# Fitting a minibinder to an archaeal adenosylmethionine decarboxylase

A protein surface that mixes greasy side chains, charges and exposed backbone poses a chemical problem. Covering the greasy parts is favorable, but polar groups that lose their water in the process need new partners. This site on an archaeal adenosylmethionine decarboxylase is such a surface, assembled from loops, strands and a short helix. All structures and binding outcomes described here come from computational prediction, not from experiment.

Target sequence: MKSMRPMSSASDGKGLIPRGFHVHLDCVGYMPPATDDHSWILELMREAVRNSHAREVHAHVVPFDGSVSPPGFAAVVLIDESHVTAHCYSDRGLLAIDAFTCGMTEPEAIIDHLLQSITKEIPTLQVVNRNRTARFLHDNGIESP

Starting binder sequence: SAFFGGFEDPELERRYEALMDDYAEVRRRLAAGGLSPEEEAAAIARKDRIEAQLMEVMRERRQ

Modelled complex:
Amino acid sequence: MKSMRPMSSASDGKGLIPRGFHVHLDCVGYMPPATDDHSWILELMREAVRNSHAREVHAHVVPFDGSVSPPGFAAVVLIDESHVTAHCYSDRGLLAIDAFTCGMTEPEAIIDHLLQSITKEIPTLQVVNRNRTARFLHDNGIESP
Amino acid sequence: SAFFGGFEDPELERRYEALMDDYAEVRRRLAAGGLSPEEEAAAIARKDRIEAQLMEVMRERRQ
């Protein structure tokens, strides 16, 4: 498995080879379907990881009632390859989600499944920004840092 | 965020923000409890209308 060149799409740039990719989505039109939407979102994140080659290590969500942080939540699923996160400002209808993977799992496999699951329940949700970033760029993936 | 940079049309942005304000209010009413069955049904119907209006706003944003 080692020594092969795994990420052909990024190698076309100036000889740099990434060791991972990060996909970020910014969404508007988020409308909580229930008061415990934070738990529901976390479970959808966990389901998206289970539907991929990635392995969950830890999952947690913190709801915010507006007393210190604006109403919403912050959620994370840690995976062997890095993470999946979500952050929500419920009163503004804002949802930010991302997946970062450094192994055989493409982050799109997680983030696109998650987005589909959310929009199935929240049809008003719309992605207004999507970005894919190559991470851990290096000259030669074989040599140790 | 997207809400700060996702709308080019100021009128459309104002409609979106007004809908989000209304939605937060109806959510607070439903969460507080103490509504009669008729009041709860009316609040749910208003919530559904807000969702439909937001869908129209989002469709206009795309076009």
């Amino acid at each position: 498995m080692k020594s092969m060149r795994p990420m052909s799409s990024a190698s076309d740039g100036k000889g740099l080879i990434p060791r991972g990719f990060h996909v970020h989505l910014d969404c508007v039109g988020y409308m909580p379907p229930a008061t415990d939407d934070h738990s529901w979102i976390l479970e959808l994140m966990r389901e998206a990881v289970r539907n991929s080659h990635a392995r969950e290590v830890h999952a947690h969500v913190v709801p915010f009632d507006g007393s210190v942080s604006p109403p919403g939540f912050a959620a994370v699923v840690l995976i062997d390859e890095s993470h999946v996160t979500a952050h929500c400002y419920s009163d503004r209808g804002l949802l930010a989600i991302d997946a970062f993977t450094c192994g055989m799992t493409e982050p799109e496999a997680i983030i696109d499944h998650l987005l589909q699951s959310i929009t199935k329940e929240i049809p008003t949700l719309q992605v207004v920004n999507r970005n894919r970033t190559a991470r851990f760029l290096h000259d030669n993936g074989i040599e140790s840092p | 965020s997207a809400f700060f940079g996702g709308f080019e049309d100021p009128e459309l942005e104002r409609r979106y923000e007004a809908l989000m304000d209304d939605y937060a209010e109806v959510r607070r009413r439903l969460a507080a409890g103490g509504l009669s069955p008729e009041e709860e049904a009316a609040a749910i119907a208003r919530k559904d209308r807000i969702e439909a209006q937001l869908m129209e706003v989002m469709r206009e944003r795309r076009q």

The binder has an N-terminal loop and two helices. Each design is made from, and compared with, the best one so far, called the parent.

## Helix 1 and the target's short helix

The first design changes the binder's Tyr16 to Glu. This helix 1 tyrosine rests on the target's Gly29 and hydrogen-bonds to the backbone of Gly29, Arg92 and Gly93. The edit is predicted to be severely harmful, and no reliable complex emerges. Glutamate is shorter and cannot donate a hydrogen bond when charged, so it probably leaves that backbone unsatisfied.

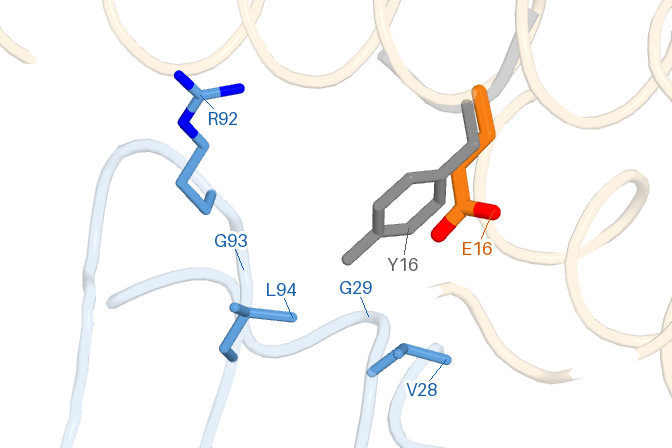
Tyr16 to Glu, overlaid on the parent's pose near target Gly29, Arg92 and Gly93, with the old side chain gray, the new one orange and target residues blue. Only one of the repeated predictions is pictured each time, with dashes for its possible hydrogen bonds; the text counts only contacts that most of the models share.

The next design takes the binder's Tyr16 to Met, replacing the same backbone-bonding ring with a flexible, nonpolar chain. Predicted affinity decreases sharply, again with no dependable binding mode. Methionine has no hydroxyl, which suggests that hydrophobic bulk alone is insufficient here.

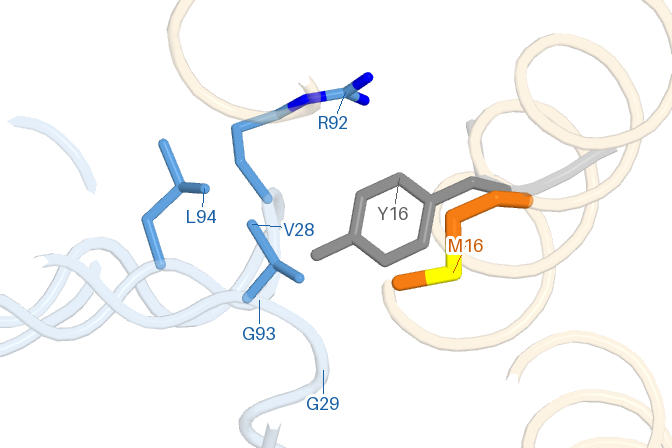
Tyr16 to Met beside the target's Gly29, Arg92 and Gly93.

Two turns along the helix, the binder's Ala24 lies against the target's Asp91. Changing Ala24 to Arg is predicted to be very damaging, and the binder's placement becomes uncertain. Although arginine complements aspartate in charge, a gap that suits a methyl group may have no room for it.

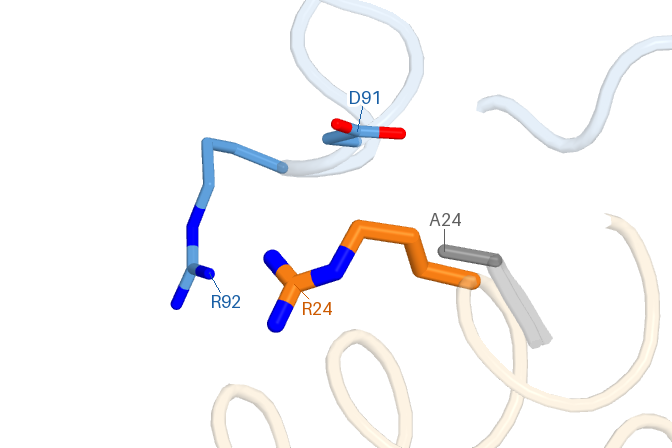
Ala24 to Arg with the target's Asp91 and Arg92.

## The N-terminal loop and helix 1

In the binder's loop, Gly5 has no lasting contact with the target. Editing Gly5 to Pro is predicted to be helpful, and this design becomes the parent. The proline only grazes the target's Val128 and Asn129, but the binder's neighboring Phe4 now packs against target Val28. The benefit may come from how this particular loop settles, more than from proline's own contacts.

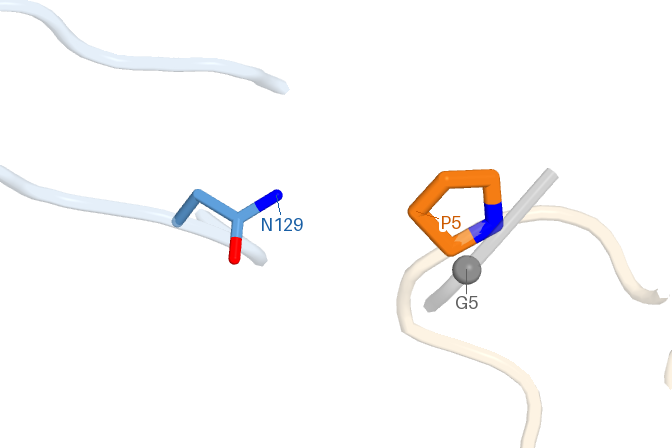
Gly5 to Pro near the target's Asn129.

Another design converts the binder's Tyr16 to Ile, exchanging its link to the backbone of target Gly29, Arg92 and Gly93 for a branched hydrocarbon. It is predicted to bind far more weakly and has no well-defined pose. Isoleucine presumably lacks both the reach and the polar tip that this position uses.

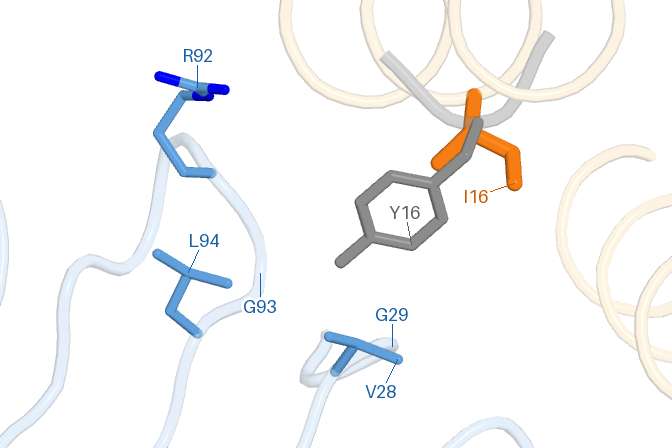
Tyr16 to Ile among the target's Gly29, Arg92 and Gly93.

Two helix 1 edits come together, Tyr23 to Met and Ala31 to Met. The binder's Tyr23 covers target Met31 and Pro32 and hydrogen-bonds to the Pro32 backbone, while its Ala31 just brushes target Thr35. The pair is predicted to be tolerated, with no clear gain, so the parent stays. The methionine at position 23 makes only faint contact with target Met31, and the one at position 31 packs on Thr35. A loss may be offset by a gain, or neither may matter much.

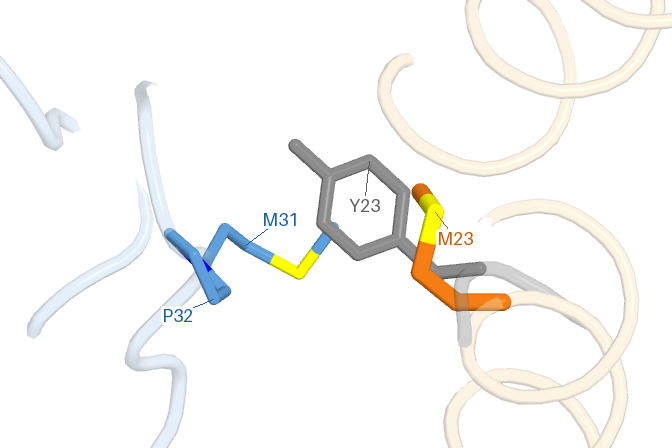
Tyr23 to Met beside the target's Met31 and Pro32.

The binder's Arg27 leans on target Pro32, and in the starting design it also pairs with Asp91. With Arg27 to Tyr, predicted affinity decreases steeply and the complex is no longer modelled with confidence. Aromatic rings often stack well on proline, but this spot may need a flexible, positively charged chain.

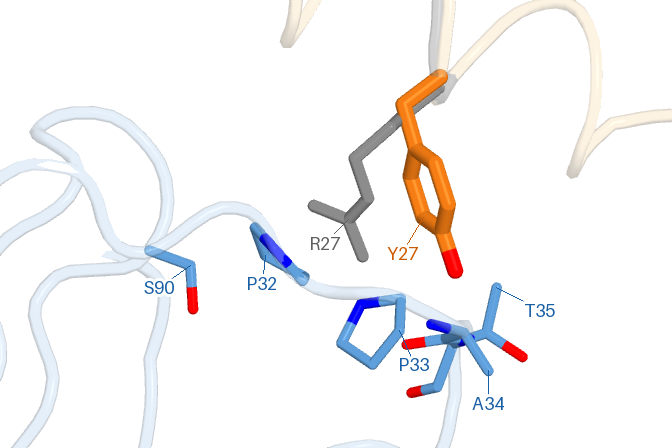
Arg27 to Tyr, overlaid on the parent's pose near target Pro32, Thr35 and Ser90.

## Helix 2 and the neighboring face of helix 1

On helix 2, the binder's Met58 nestles against target Val28, Thr124 and Gln126, with a backbone hydrogen bond to Gln126. Changing Met58 to His is predicted to be highly damaging, leaving no trustworthy pose. A rigid, polar ring is probably a poor match for the space that methionine threads through.

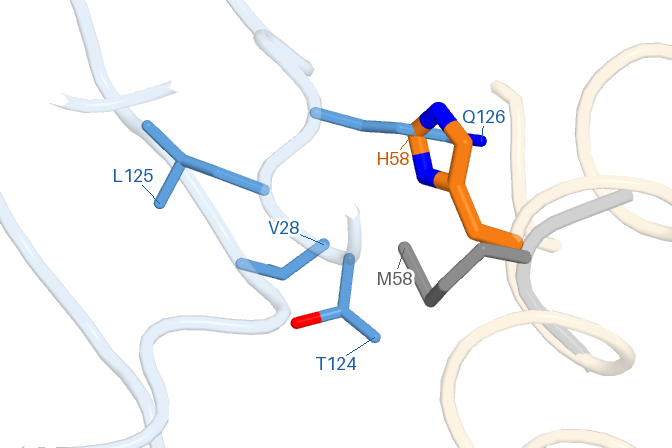
Met58 to His, overlaid on the parent's pose with target Val28, Thr124 and Gln126.

The following design combines Arg27 to Phe with Arg61 to Glu. In the parent, the first arginine contacts target Pro32 and the second hydrogen-bonds to target Gln126. The design is predicted to bind much more weakly, without a settled orientation. The earlier tyrosine result makes a ring at position 27 suspect, but the effect of the charge reversal at position 61 cannot be separated out.

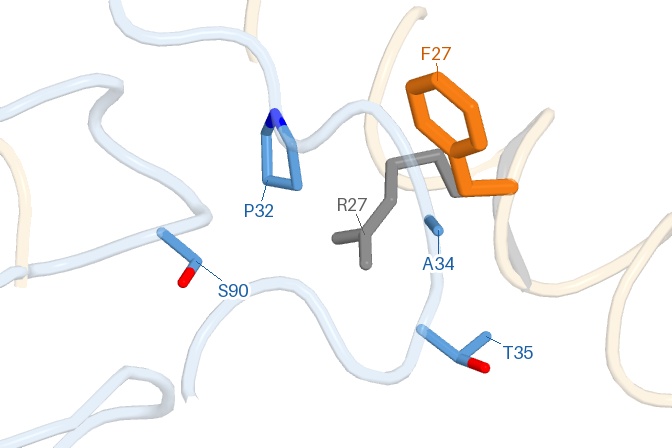
Arg27 to Phe, overlaid on the parent's pose near target Pro32, Thr35 and Ser90.

Ile50 to Val and Glu51 to Leu alter adjacent helix 2 residues. The binder's Ile50 skims target Met31, and its Glu51 packs against it. Together the edits are predicted to be strongly harmful. Leu51 still meets Met31, but Val50 falls out of steady contact. Elsewhere, binder Phe4 leaves target Val28 and Leu94, and binder Tyr23 stops packing on Pro32. The binder may have shifted as a whole, and neither edit can be blamed individually.

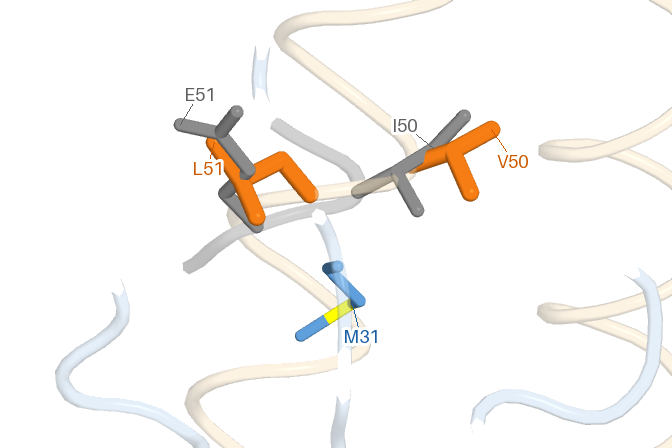
Glu51 to Leu and Ile50 to Val next to the target's Met31.

Back on helix 1, Tyr16 to Trp puts a larger aromatic where the binder bonds to the backbone of target Gly29, Arg92 and Gly93. Predicted affinity decreases greatly. Tryptophan packs on both glycines, but of those backbone bonds it keeps only the one to Arg92. The binder's Met20 also loses target Arg92 and Gly93, and its Leu54 loses Thr124. The bigger ring likely crowds the interface while failing to reproduce tyrosine's bonding geometry.

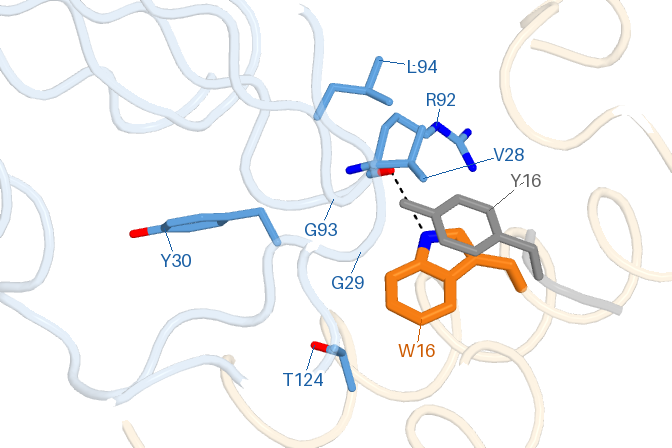
Tyr16 to Trp with the target's Gly29, Arg92 and Gly93.

## The loop and the far end of helix 1

Next, Pro5 to Phe is paired with Arg28 to His. The binder's Pro5 lightly touches target Val128 and Asn129, and its Arg28 forms a salt bridge with target Asp91. This design is predicted to bind more tightly and takes over as parent. Phe5 packs against target Val28, Arg92 and Leu94, replacing Phe4 on the valine and leucine, while His28 both packs on and hydrogen-bonds to Asp91. Binder Phe3 also reaches target Tyr89, and binder Arg27 regains its salt bridge to Asp91. Either the rearranged loop or the new grip on Asp91 could be responsible.

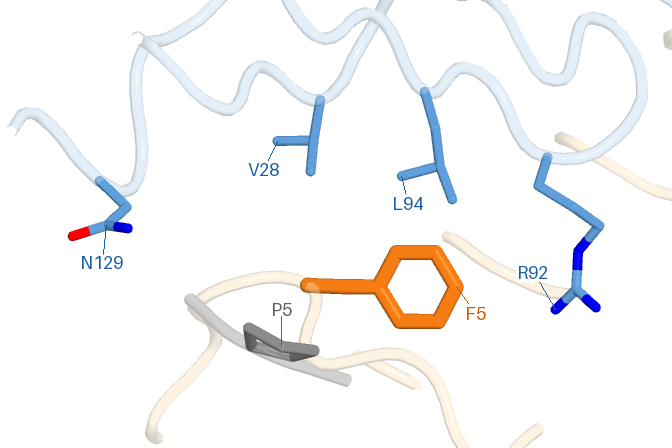
Pro5 to Phe near the target's Val28, Arg92 and Leu94.

In this parent, the binder's Tyr23 packs on target Met31 and bonds to the Pro32 backbone. Editing Tyr23 to His is predicted to be harmless but no improvement, and it is not kept. Histidine preserves the packing without the hydrogen bond. As with the earlier methionine, this suggests that the bond is dispensable.

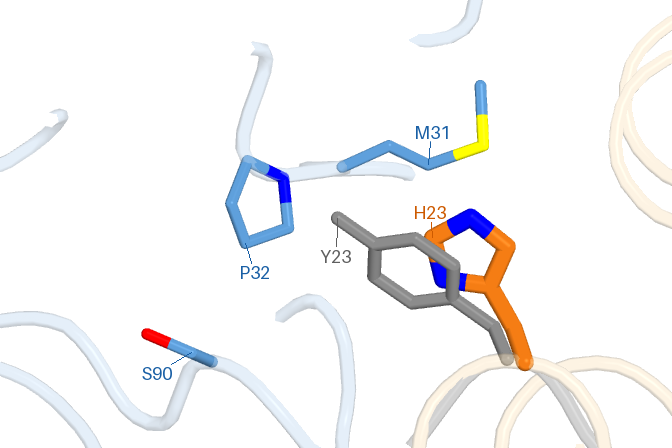
Tyr23 to His beside the target's Met31, Pro32 and Ser90.

Phe5 to Gly removes the binder's ring from target Val28, Arg92 and Leu94. Predicted affinity is essentially unchanged, and the parent keeps Phe5. Glycine makes only glancing contact with target Val28 and Val128, and binder Phe3 leaves Tyr89 and Leu94, but binder Phe4 moves onto Leu94. A flexible loop can apparently offer another phenylalanine as a substitute.

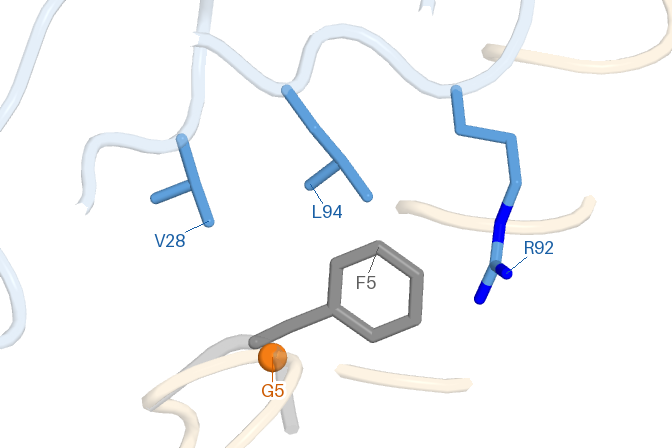
Phe5 to Gly with the target's Val28, Arg92 and Leu94.

## Packing across both helices and the loop

Lys47 to Glu reverses a charge on the binder's helix 2, at a residue with no persistent target contact. The edit is predicted to be harmful. Glutamate makes no steady contact either, and the changes lie elsewhere: binder Phe3 loses target Tyr89 and Leu94, while binder Phe7 and Tyr16 gain Val28. Longer-range electrostatics may be involved, but the contacts give no clear explanation.

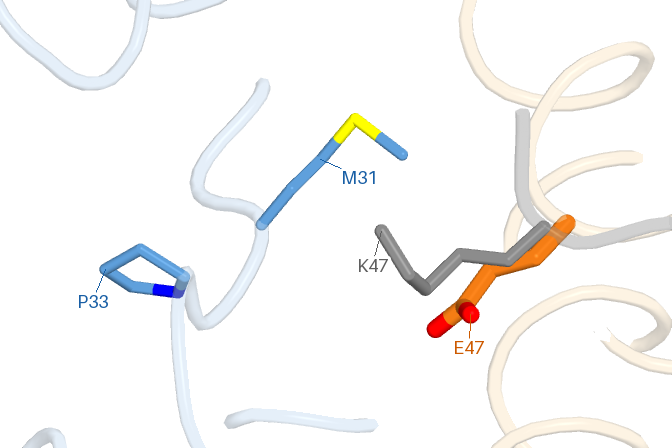
Lys47 to Glu near the target's Met31 and Pro33.

The binder's Leu54 packs on target Met31, and Leu54 to Ile changes only the branching of that side chain. This edit is predicted to be advantageous and is carried into a new parent. Isoleucine also packs on Met31, while binder Ser1 and Glu17 lose their polar links to target Arg92. A subtly better fit is plausible, although the contacts do not account for the gain.

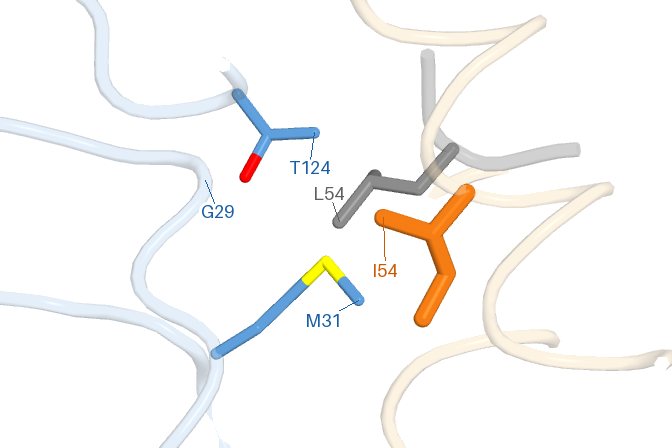
Leu54 to Ile among the target's Gly29, Met31 and Thr124.

The binder's Phe5 now rests on target Val28 and Leu94. With Phe5 to Pro, predicted affinity decreases. Proline scarcely reaches target Val128, while binder Phe4 and Phe7 take up Leu94 and Val28, respectively. Proline improves on glycine in the starting design, yet here it trails phenylalanine, which glycine matches in the previous parent. Preferences at this position therefore seem to depend on the rest of the binder.

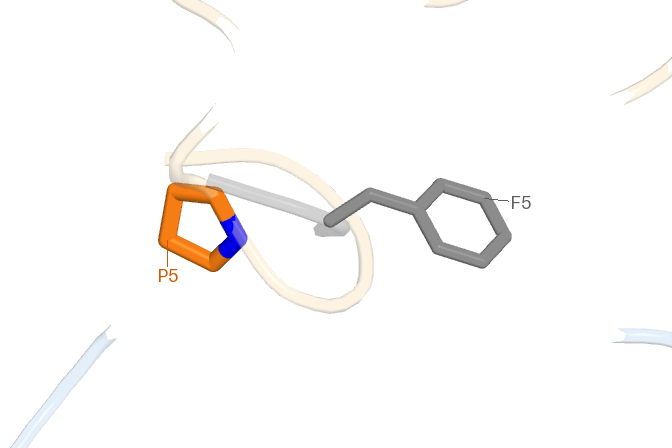
Phe5 to Pro, with the parent overlaid on the new pose and no target residue near enough to draw.

One turn from Tyr16, the binder's Met20 lies across target Arg92 and Gly93. Trimming Met20 to Ala is predicted to be severely damaging, and no convincing complex remains. Glycine offers no side chain to pack against, so the binder probably needs a long one of its own to close this space.

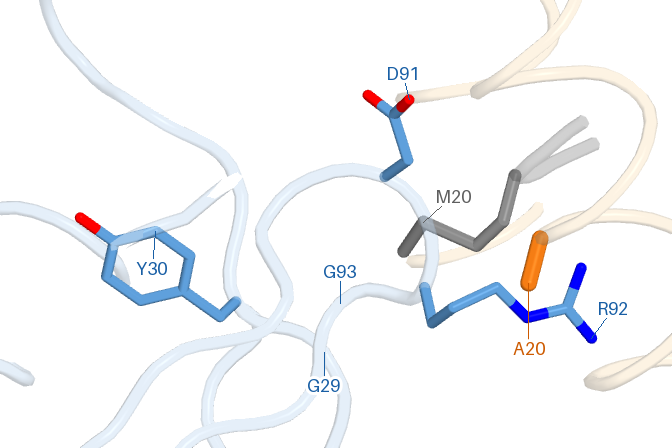
Met20 to Ala near the target's Arg92 and Gly93.

Met58 to Leu edits the binder residue that spans target Val28, Gly29, Thr124 and Gln126. The design is predicted to bind far more weakly. Leucine retains Thr124 and Gln126, including the backbone hydrogen bond, but no longer reaches Val28 or Gly29. Together with the histidine result, this points to methionine's long, unbranched shape as the feature that matters.

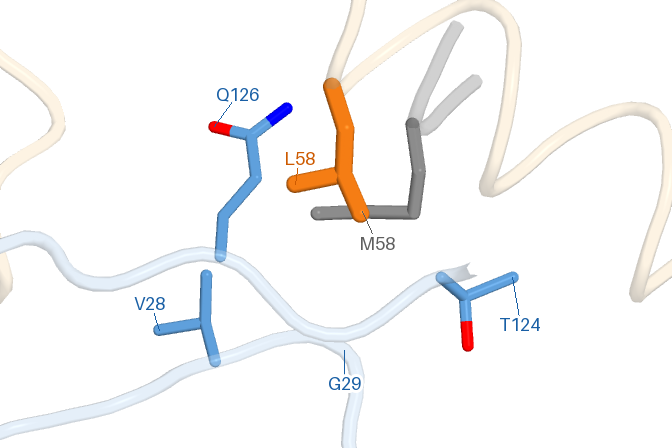
Met58 to Leu with the target's Val28, Gly29, Thr124 and Gln126.

## The interface as a whole

The best design differs from the start by Gly5 to Phe (by way of proline), Arg28 to His and Leu54 to Ile. It is predicted to bind far more tightly than the starting binder, with a confidently modelled interface.

Final binder sequence: SAFFFGFEDPELERRYEALMDDYAEVRHRLAAGGLSPEEEAAAIARKDRIEAQIMEVMRERRQ

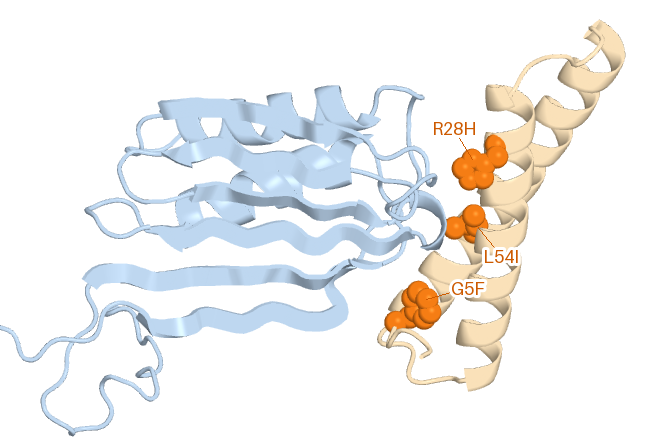
The final complex, with the target pale blue, the binder pale orange and side chains that differ from the start shown as orange spheres.

The predictions favor a binder built around a few closely fitted side chains. Position 16 needs tyrosine to bond to the backbone of target Gly29, Arg92 and Gly93. Methionine at position 20 covers target Arg92 and Gly93, and methionine at position 58 bridges from target Val28 and Gly29 to Thr124 and Gln126. Around the target's Asp91, the favored arrangement is a small Ala24, a flexible, cationic Arg27 and a hydrogen-bonding His28, although the histidine is never tested alone.

Against the target's Met31, the predictions prefer isoleucine to leucine at binder position 54, while position 23 is more forgiving. In the loop, Phe3 and Phe5 cover target Tyr89, Leu94 and Val28, though neighboring rings can partly stand in.

The predictions argue against replacing the binder's Tyr16, shortening Met20, putting arginine at position 24 or an aromatic ring at 27, and using a branched or ring-shaped side chain at 58. They also disfavor glutamate at 47, the combination of Val50 with Leu51, and proline in place of Phe5 in the final design. At the closely fitted positions, matching charge or hydrophobicity appears insufficient unless the side chain also has the shape and reach to fit.